Fitting a helical minibinder to a lipocalin-like protein from Bacteroidota

A surface crowded with carboxylates poses a chemical problem: charged groups are comfortable in water, and a binder that covers them must offer something in exchange. This site, on a lipocalin-like domain-containing protein from Bacteroidota, mixed acidic loops with aromatic side chains on strands and a nonpolar helical stretch.

The target sequence was: MKTYLPLFLLALISLTFSCTKDDDPEDLLTKDGKFPISELAGTWEATKAQFSVSSVSVDVVEDGGTASMTVQSNGKFVLTINPLDRNAYTVSGELFWEEWQETYYFAIVWDDYPDDWDTYGHTFDGTTLSFNGGTDNGEYDFNNDGNSVSCSIHFIFTRS

The starting binder, 63 residues long, was: QITLEELIFFYNAAEEDFQAFQAQVLATGDAGSEDVQEIRREYRRRLRMLRRLLRAYQAKEQQ

Predicted structure:
């Protein structure tokens, strides 16, 4: 017997929950959720920019680099990550709420993965915005070899 | 038909498998391999589906 039991269980779940029109991600995204996304418009400086997988963790800000984000009123953003040990780079995308069963979850659609977006934990009090994502919600080039690895992320931003 | 306990079990199992896979990818430096990226995409899809199901269960229990 092969040791692929988890893959068979996942396949069975997929078969019993076949995709329908109501599983369409674009039907679930909105700009009005727990607060209007336009409230995030402005410039933001990170006080935490953490990438982690297994026992490996990097916080770009704690290590002496910087991370900043500009958000337009429509939710489009550019995030600039400037680690101390390498050249700065940018990622971009758009901020939303995902409405799911009458509840709202913070959602990020990254431009590099427009069909493979997900939801994030968040806090927001008007001046501080945080978001965090699980093991597959971020990526970072931990070995500085040109290849990113999927990882957890945790960012804390303050308005600047 | 799936209970919350069963769904939590499936999610935790998938998360542990993916963490173990990513630890191997880091140790071997194989992140650029197309085979590795295909496996990564499969794990992402499965985890995303399970998270949505878990959120639906948790929202129902808070009503």
């Amino acid at each position: 017997m092969k040791t692929y039991l988890p893959l068979f269980l996942l396949a069975l779940i997929s078969l019993t929950f076949s995709c329908t029109k109501d599983d369409d991600p674009e039907d679930l995204l909105t700009k009005d959720g727990k607060f209007p996304i336009s409230e995030l418009a402005g410039t933001w400086e990170a006080t935490k920019a953490q990438f982690s997988v297994s026992s490996v963790s990097v916080d770009v800000v704690e290590d002496g680099g910087t991370a900043s984000m500009t958000v337009q009123s429509n939710g489009k953003f550019v995030l600039t990550i400037n680690p101390l040990d390498r050249n700065a780079y940018t990622v971009s995308g758009e901020l939303f709420w995902e409405e799911w069963q009458e509840t709202y979850y913070f959602a990020i659609v990254w431009d590099d993965y427009p069909d493979d977006w997900d939801t994030y934990g968040h806090t927001f009090d008007g001046t501080t915005l945080s978001f965090n994502g699980g093991t597959d919600n971020g990526e970072y080039d931990f070995n500085n070899d040109g290849n990113s690895v999927s990882c957890s992320i945790h960012f804390i931003f303050t308005r600047s | 038909q799936i209970t919350l306990e069963e769904l939590i079990f499936f999610y935790n199992a998938a998360e542990e498998d993916f963490q173990a896979f990513q630890a191997q990818v880091l140790a071997t430096g194989d992140a650029g391999s197309e085979d590795v990226q295909e496996i990564r995409r499969e794990y992402r899809r499965r985890l995303r589906m399970l998270r949505r199901l878990l959120r639906a269960y948790q929202a129902k229990e808070q009503q």

All structures and outcomes here came from computational assessment of the interface, with nothing measured experimentally.

At the start, the binder's first helix lay against target T135, V149 and S150, among others, while its second presented arginines to target E98, D116, D118 and E139. Each variant made a single substitution in the running best, initially this starting design, and was compared with it.

The first variant changed E to G at position 15, and the predicted loss was large. This glutamate in the first helix had hydrogen-bonded to target T135. Glycine has no side chain to do that and also tends to loosen helices, either of which might explain why the variant could not be placed reliably on the target.

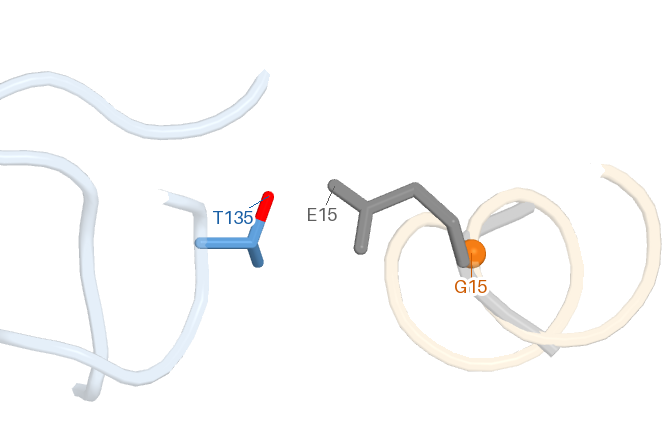
E to G at position 15 near target T135, with the variant laid onto the earlier pose, the old side chain gray, the new residue orange and the target's residues blue. In every panel, a dashed line is a polar contact in that particular model; only those that persist from model to model count as bonds in the text.

Changing L to Y at position 53 left predicted affinity about the same. The leucine, in the second helix, had no consistent partner, whereas tyrosine rested against target F17. Binder Q19 also gained a hydrogen bond to target T135, and binder L50 met target I13, but these additions brought no net benefit.

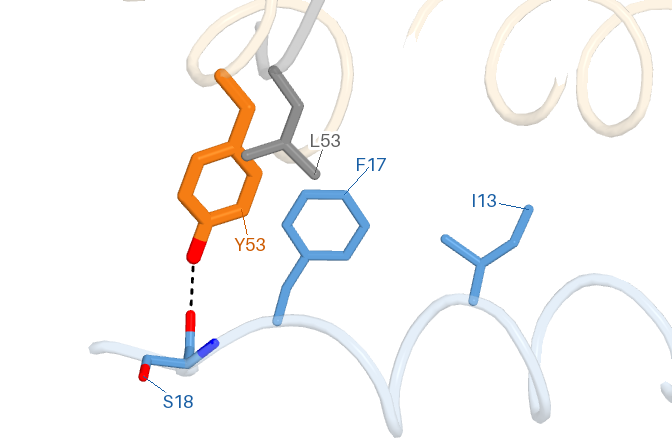
L to Y at position 53, with target I13, F17 and S18.

Substituting L to Y at position 26 was predicted to be harmless. Leucine in the first helix had nestled among target V56, F142 and V149. With tyrosine the binder adopted a different pose, in which this residue lay against target Q101 and formed a backbone hydrogen bond with it. An unchanged outcome can thus conceal a different arrangement.

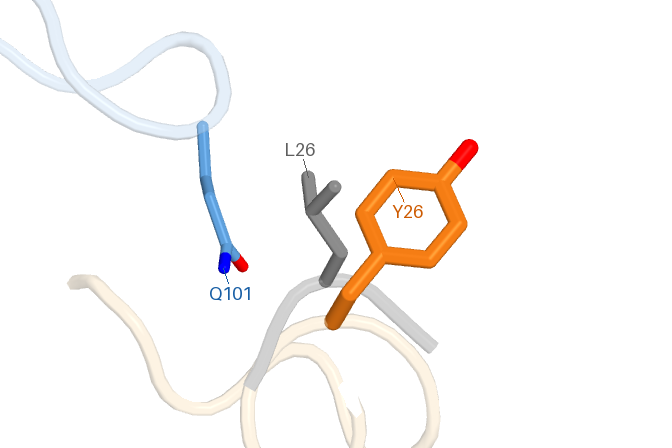
L to Y at position 26 beside target Q101, with the old binder laid onto the new pose.

With R to T at position 44, the modelled interface deteriorated. From the second helix, arginine had formed a salt bridge with target D116 and leaned on D136. Threonine only grazed target D118, in an altered pose. A short, neutral side chain was probably a poor match for these acidic loops.

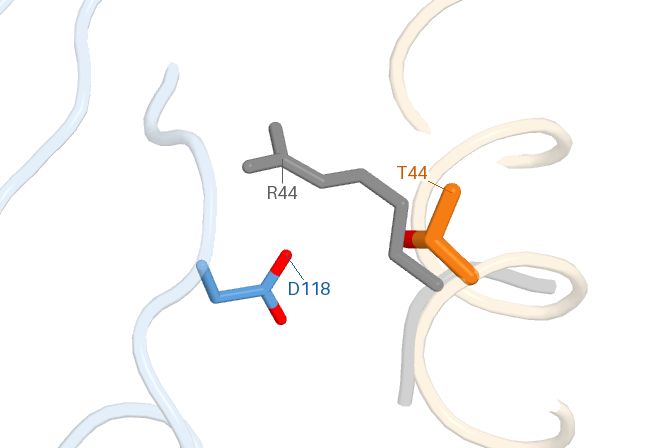
R to T at position 44 near target D118, with the old binder laid onto the new pose.

The variant with E to Q at position 15 was expected to be a weaker binder. Glutamine keeps glutamate's length and can still hydrogen-bond, yet the model found no dependable placement for it. Together with the glycine result, this suggested that the carboxylate itself mattered, perhaps as a better acceptor for target T135.

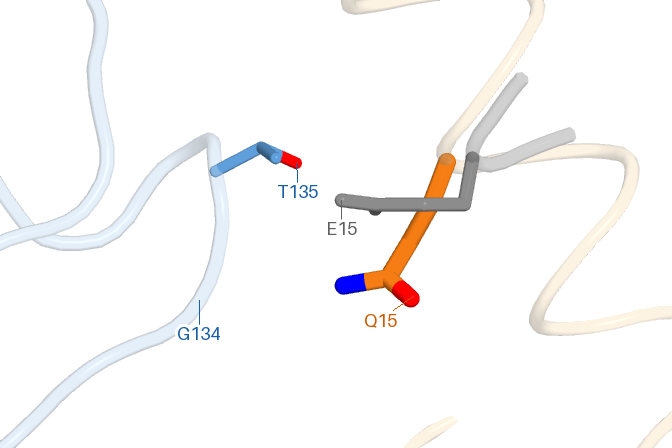
E to Q at position 15, with target G134 and T135.

M to Q at position 49 made no appreciable predicted difference. Neither side chain engaged the target consistently from this spot on the second helix, which may be why polarity mattered little. Binder Q19 picked up a hydrogen bond to target T135 and binder L50 touched target F17, without changing the outcome.

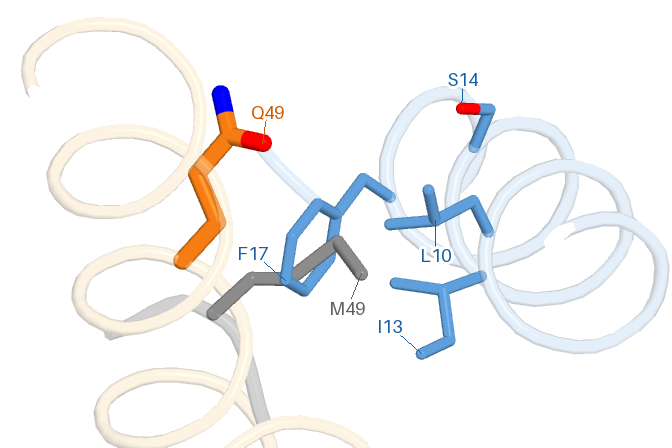
M to Q at position 49, with target L10, I13, S14 and F17.

Changing L to I at position 26 brought a large predicted gain. Isoleucine kept leucine's contacts with target V56, F142 and V149 and added a backbone hydrogen bond to N143. Elsewhere, binder Q19 reached target V53, and binder R48 settled against target D116 and hydrogen-bonded to its backbone. Isoleucine branches closer to the main chain than leucine, and that shape may have seated the helix better without the change of pose seen with tyrosine. This variant became the running best.

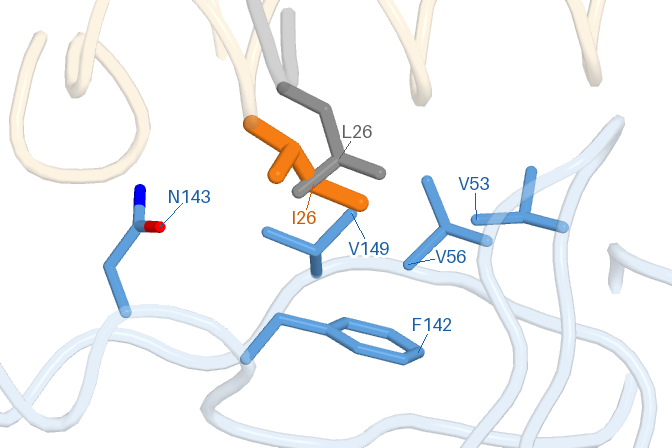
L to I at position 26, with target V53, V56, F142, N143 and V149.

After R to I at position 52, predicted affinity was much lower. In the running best this second-helix arginine only brushed target W117, and isoleucine only brushed W100, so direct contacts explained little. However, the pose shifted, and binder R48 lost its salt bridge and packing with target D118 and its hydrogen bond to the D116 backbone. The damage may therefore have been indirect.

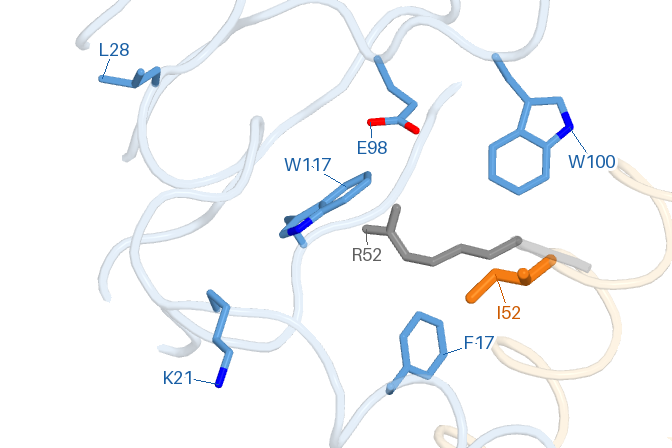
R to I at position 52, with target residues including E98, W100 and W117.

L to Y at position 50 was predicted to be harmful. Neither residue held a lasting contact from this second-helix position, but the binder moved, separating its R40 from target S150 and its R55 from target Y105. Why the larger ring caused that movement was unclear.

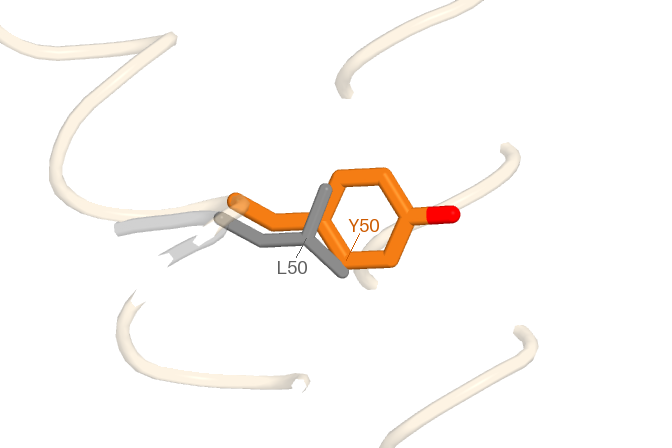
L to Y at position 50, with the old binder laid onto the new pose and no target residue near enough to draw.

Trimming R to A at position 48 produced a predicted loss. This second-helix arginine had formed salt bridges with target D116, D118 and D136, along with hydrogen bonds to the backbone of D116 and D136. Alanine scarcely reached D136, and a new contact between binder R44 and target Y113 did not compensate. The aspartate cluster had presumably lost a well-placed counter-charge.

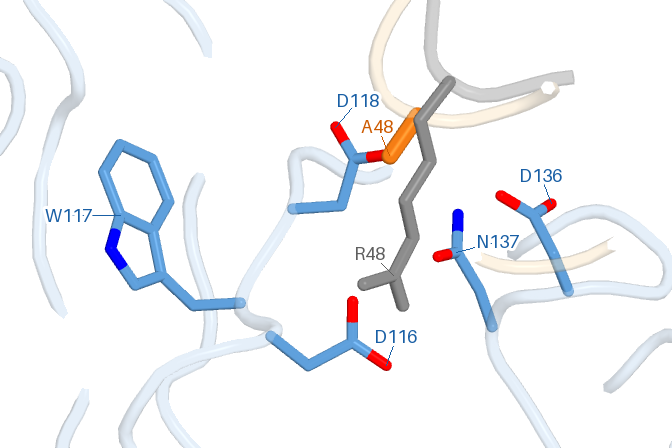
R to A at position 48, with target D116, W117, D118, D136 and N137.

With A to L at position 31, the modelled interface deteriorated sharply. The alanine, in the loop between the binder's helices, had sat against target N147. The leucine variant had no trustworthy pose, so its contacts could not be read, but a bulky nonpolar group may have crowded that polar target loop.

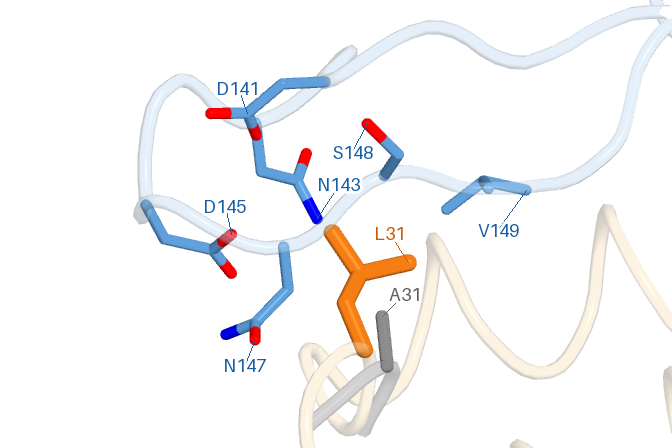
A to L at position 31, with the variant laid onto the earlier pose near target residues including N143, D145 and N147.

R to Q at position 55 was predicted to be harmless. This second-helix arginine had formed a salt bridge with target E98, lain against W100, Y105 and T119, and hydrogen-bonded to T119. Glutamine gave up the salt bridge but kept the aromatic contacts and the hydrogen bond, while binder A56 gained contact with target W100. The charge appeared dispensable here.

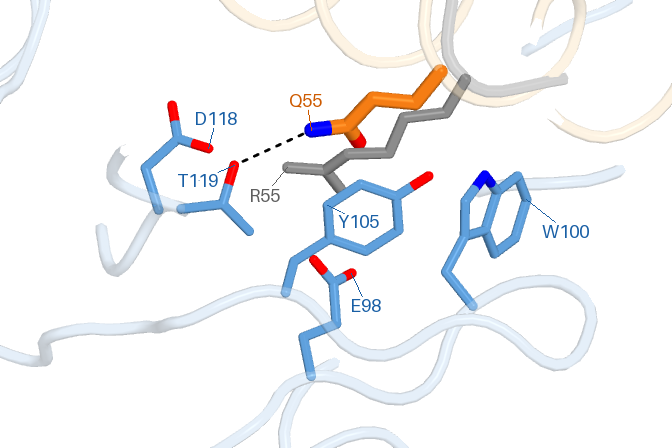
R to Q at position 55, with target E98, W100, Y105, D118 and T119.

Predicted affinity was lower with L to F at position 47. Both side chains rested on target D136 from the second helix. New contacts appeared elsewhere, including binder D17 with target P6 and binder Y43 with target L10, but the salt bridges from binder R44 to target D116 and from binder R48 to target D118 disappeared. The ring may have displaced the neighbouring arginines.

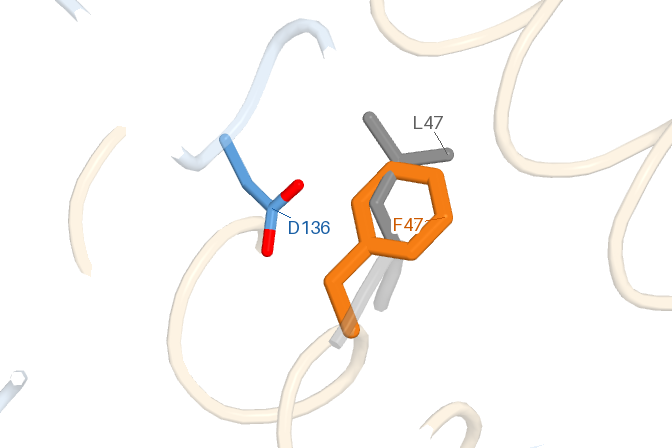
L to F at position 47, with target D136.

A to V at position 59 left the modelled interface essentially unchanged. Near the end of the second helix, both residues touched target Q101, and valine's extra methyl groups found no new partner.

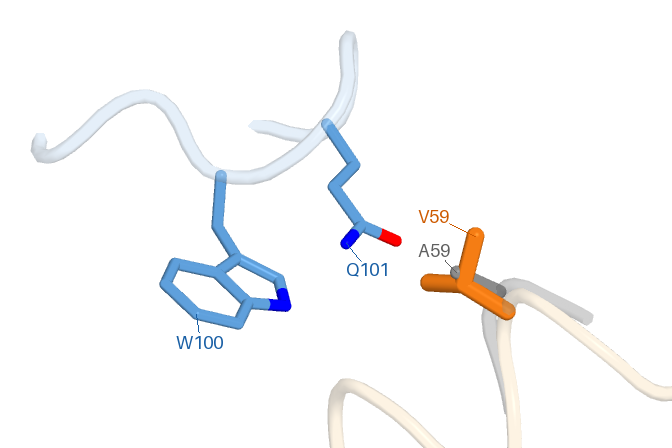
A to V at position 59, with target W100 and Q101.

The variant with R to Y at position 55 was expected to be a stronger binder. Tyrosine, like glutamine, gave up the salt bridge to target E98, but it retained arginine's packing with W100, Y105 and T119 and the hydrogen bond to T119. Binder R52 and A56 also came against target W100, and binder Q58 hydrogen-bonded to target Y105. A broad ring probably suited these aromatic neighbours better than either flexible side chain. This variant, still carrying I26, became the running best.

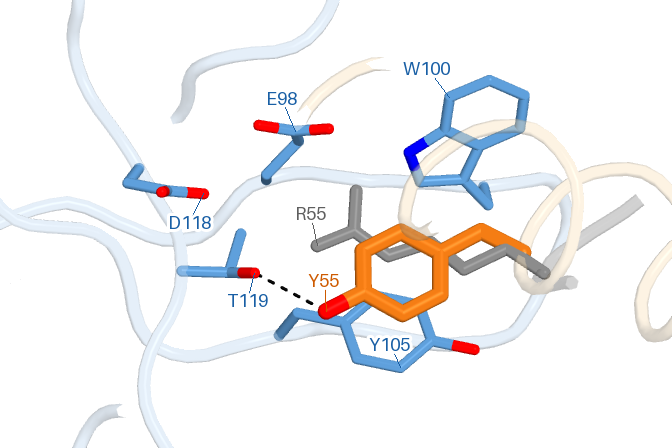
R to Y at position 55, with target E98, W100, Y105, D118 and T119.

F to Y at position 10 gave neither a predicted gain nor a loss. Phenylalanine in the first helix had covered target L5 and L9, while tyrosine covered L9 and I13. One nonpolar contact was apparently traded for a similar one.

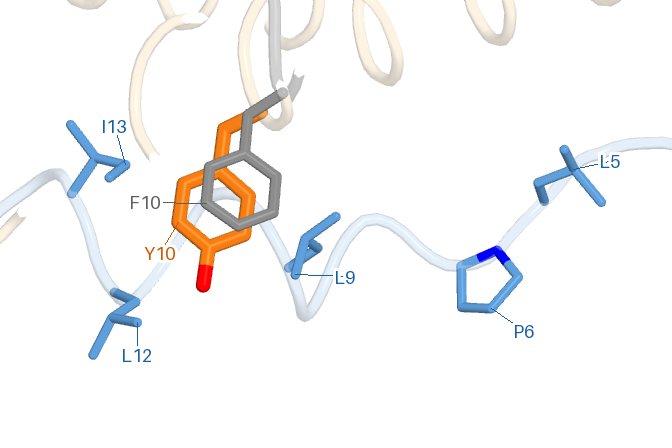
F to Y at position 10, with target L5, P6, L9, L12 and I13.

Predicted affinity held steady with R to K at position 44. By now the arginine simply lay against target D136, and lysine did likewise. The pose shifted somewhat, bringing binder D17 to target P6 and binder M49 to target F17. Unlike threonine, tried in an earlier design, lysine preserved length and positive charge, which may have been enough.

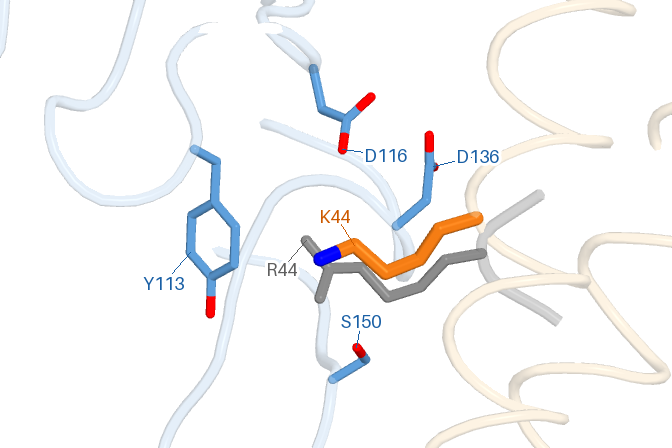
R to K at position 44, with target Y113, D116, D136 and S150.

R to K at position 51 was predicted to be harmless. Arginine in the second helix had formed salt bridges with target D118 and D136. Lysine kept the D118 pairing and hydrogen-bonded to the side chain and backbone of target T119, which plausibly offset losing D136.

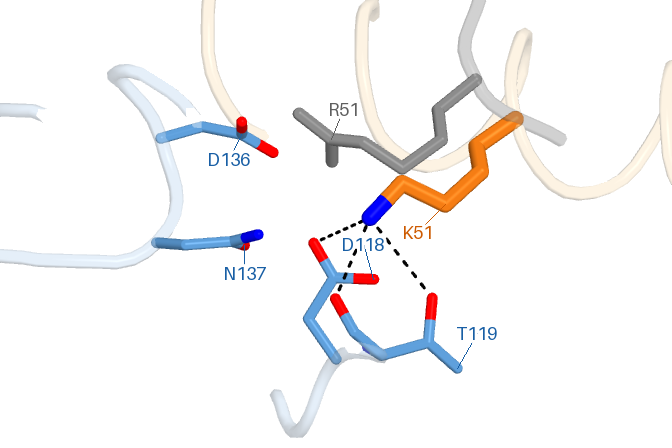
R to K at position 51, with target D118, T119, D136 and N137.

The best design overall combined L to I at position 26 with R to Y at position 55. Its interface was modelled with confidence, and its predicted affinity was much higher than that of the starting design.

Its sequence was: QITLEELIFFYNAAEEDFQAFQAQVIATGDAGSEDVQEIRREYRRRLRMLRRLLYAYQAKEQQ

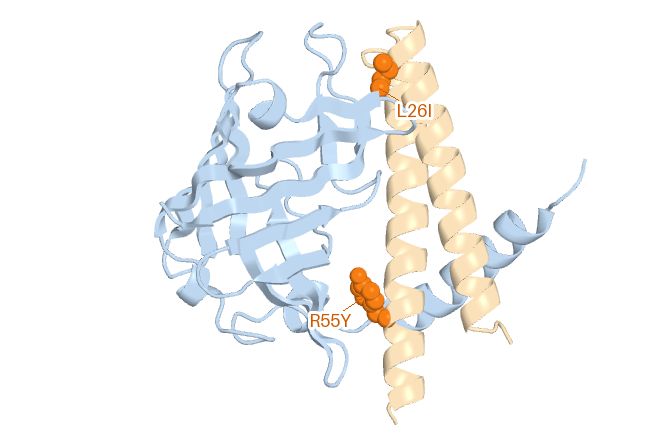
The final complex, with the target pale blue, the binder pale orange and the side chains that differ from the start as orange spheres.

For this target, the predictions favored nonpolar packing on either side of a charged centre. On one side, they preferred isoleucine at binder position 26 against target V56, F142 and V149. On the other, they preferred tyrosine at binder position 55 against target W100 and Y105, hydrogen-bonded to T119. In between, the target's aspartates called for long, positive side chains: arginine at binder positions 48 and 52, and arginine or lysine at 44 and 51. Glutamate was favored at binder position 15 beside target T135, even with the like charge of D136 nearby. Binder F18, Q19, Q22 and R40 also supported the final interface but were never varied.

The predictions argued against glycine or glutamine at binder position 15, against short neutral replacements at 44, 48 and 52, and against extra bulk at 31, 47 and 50. Binder positions 10, 49, 53 and 59 tolerated the substitutions tried, with no predicted benefit.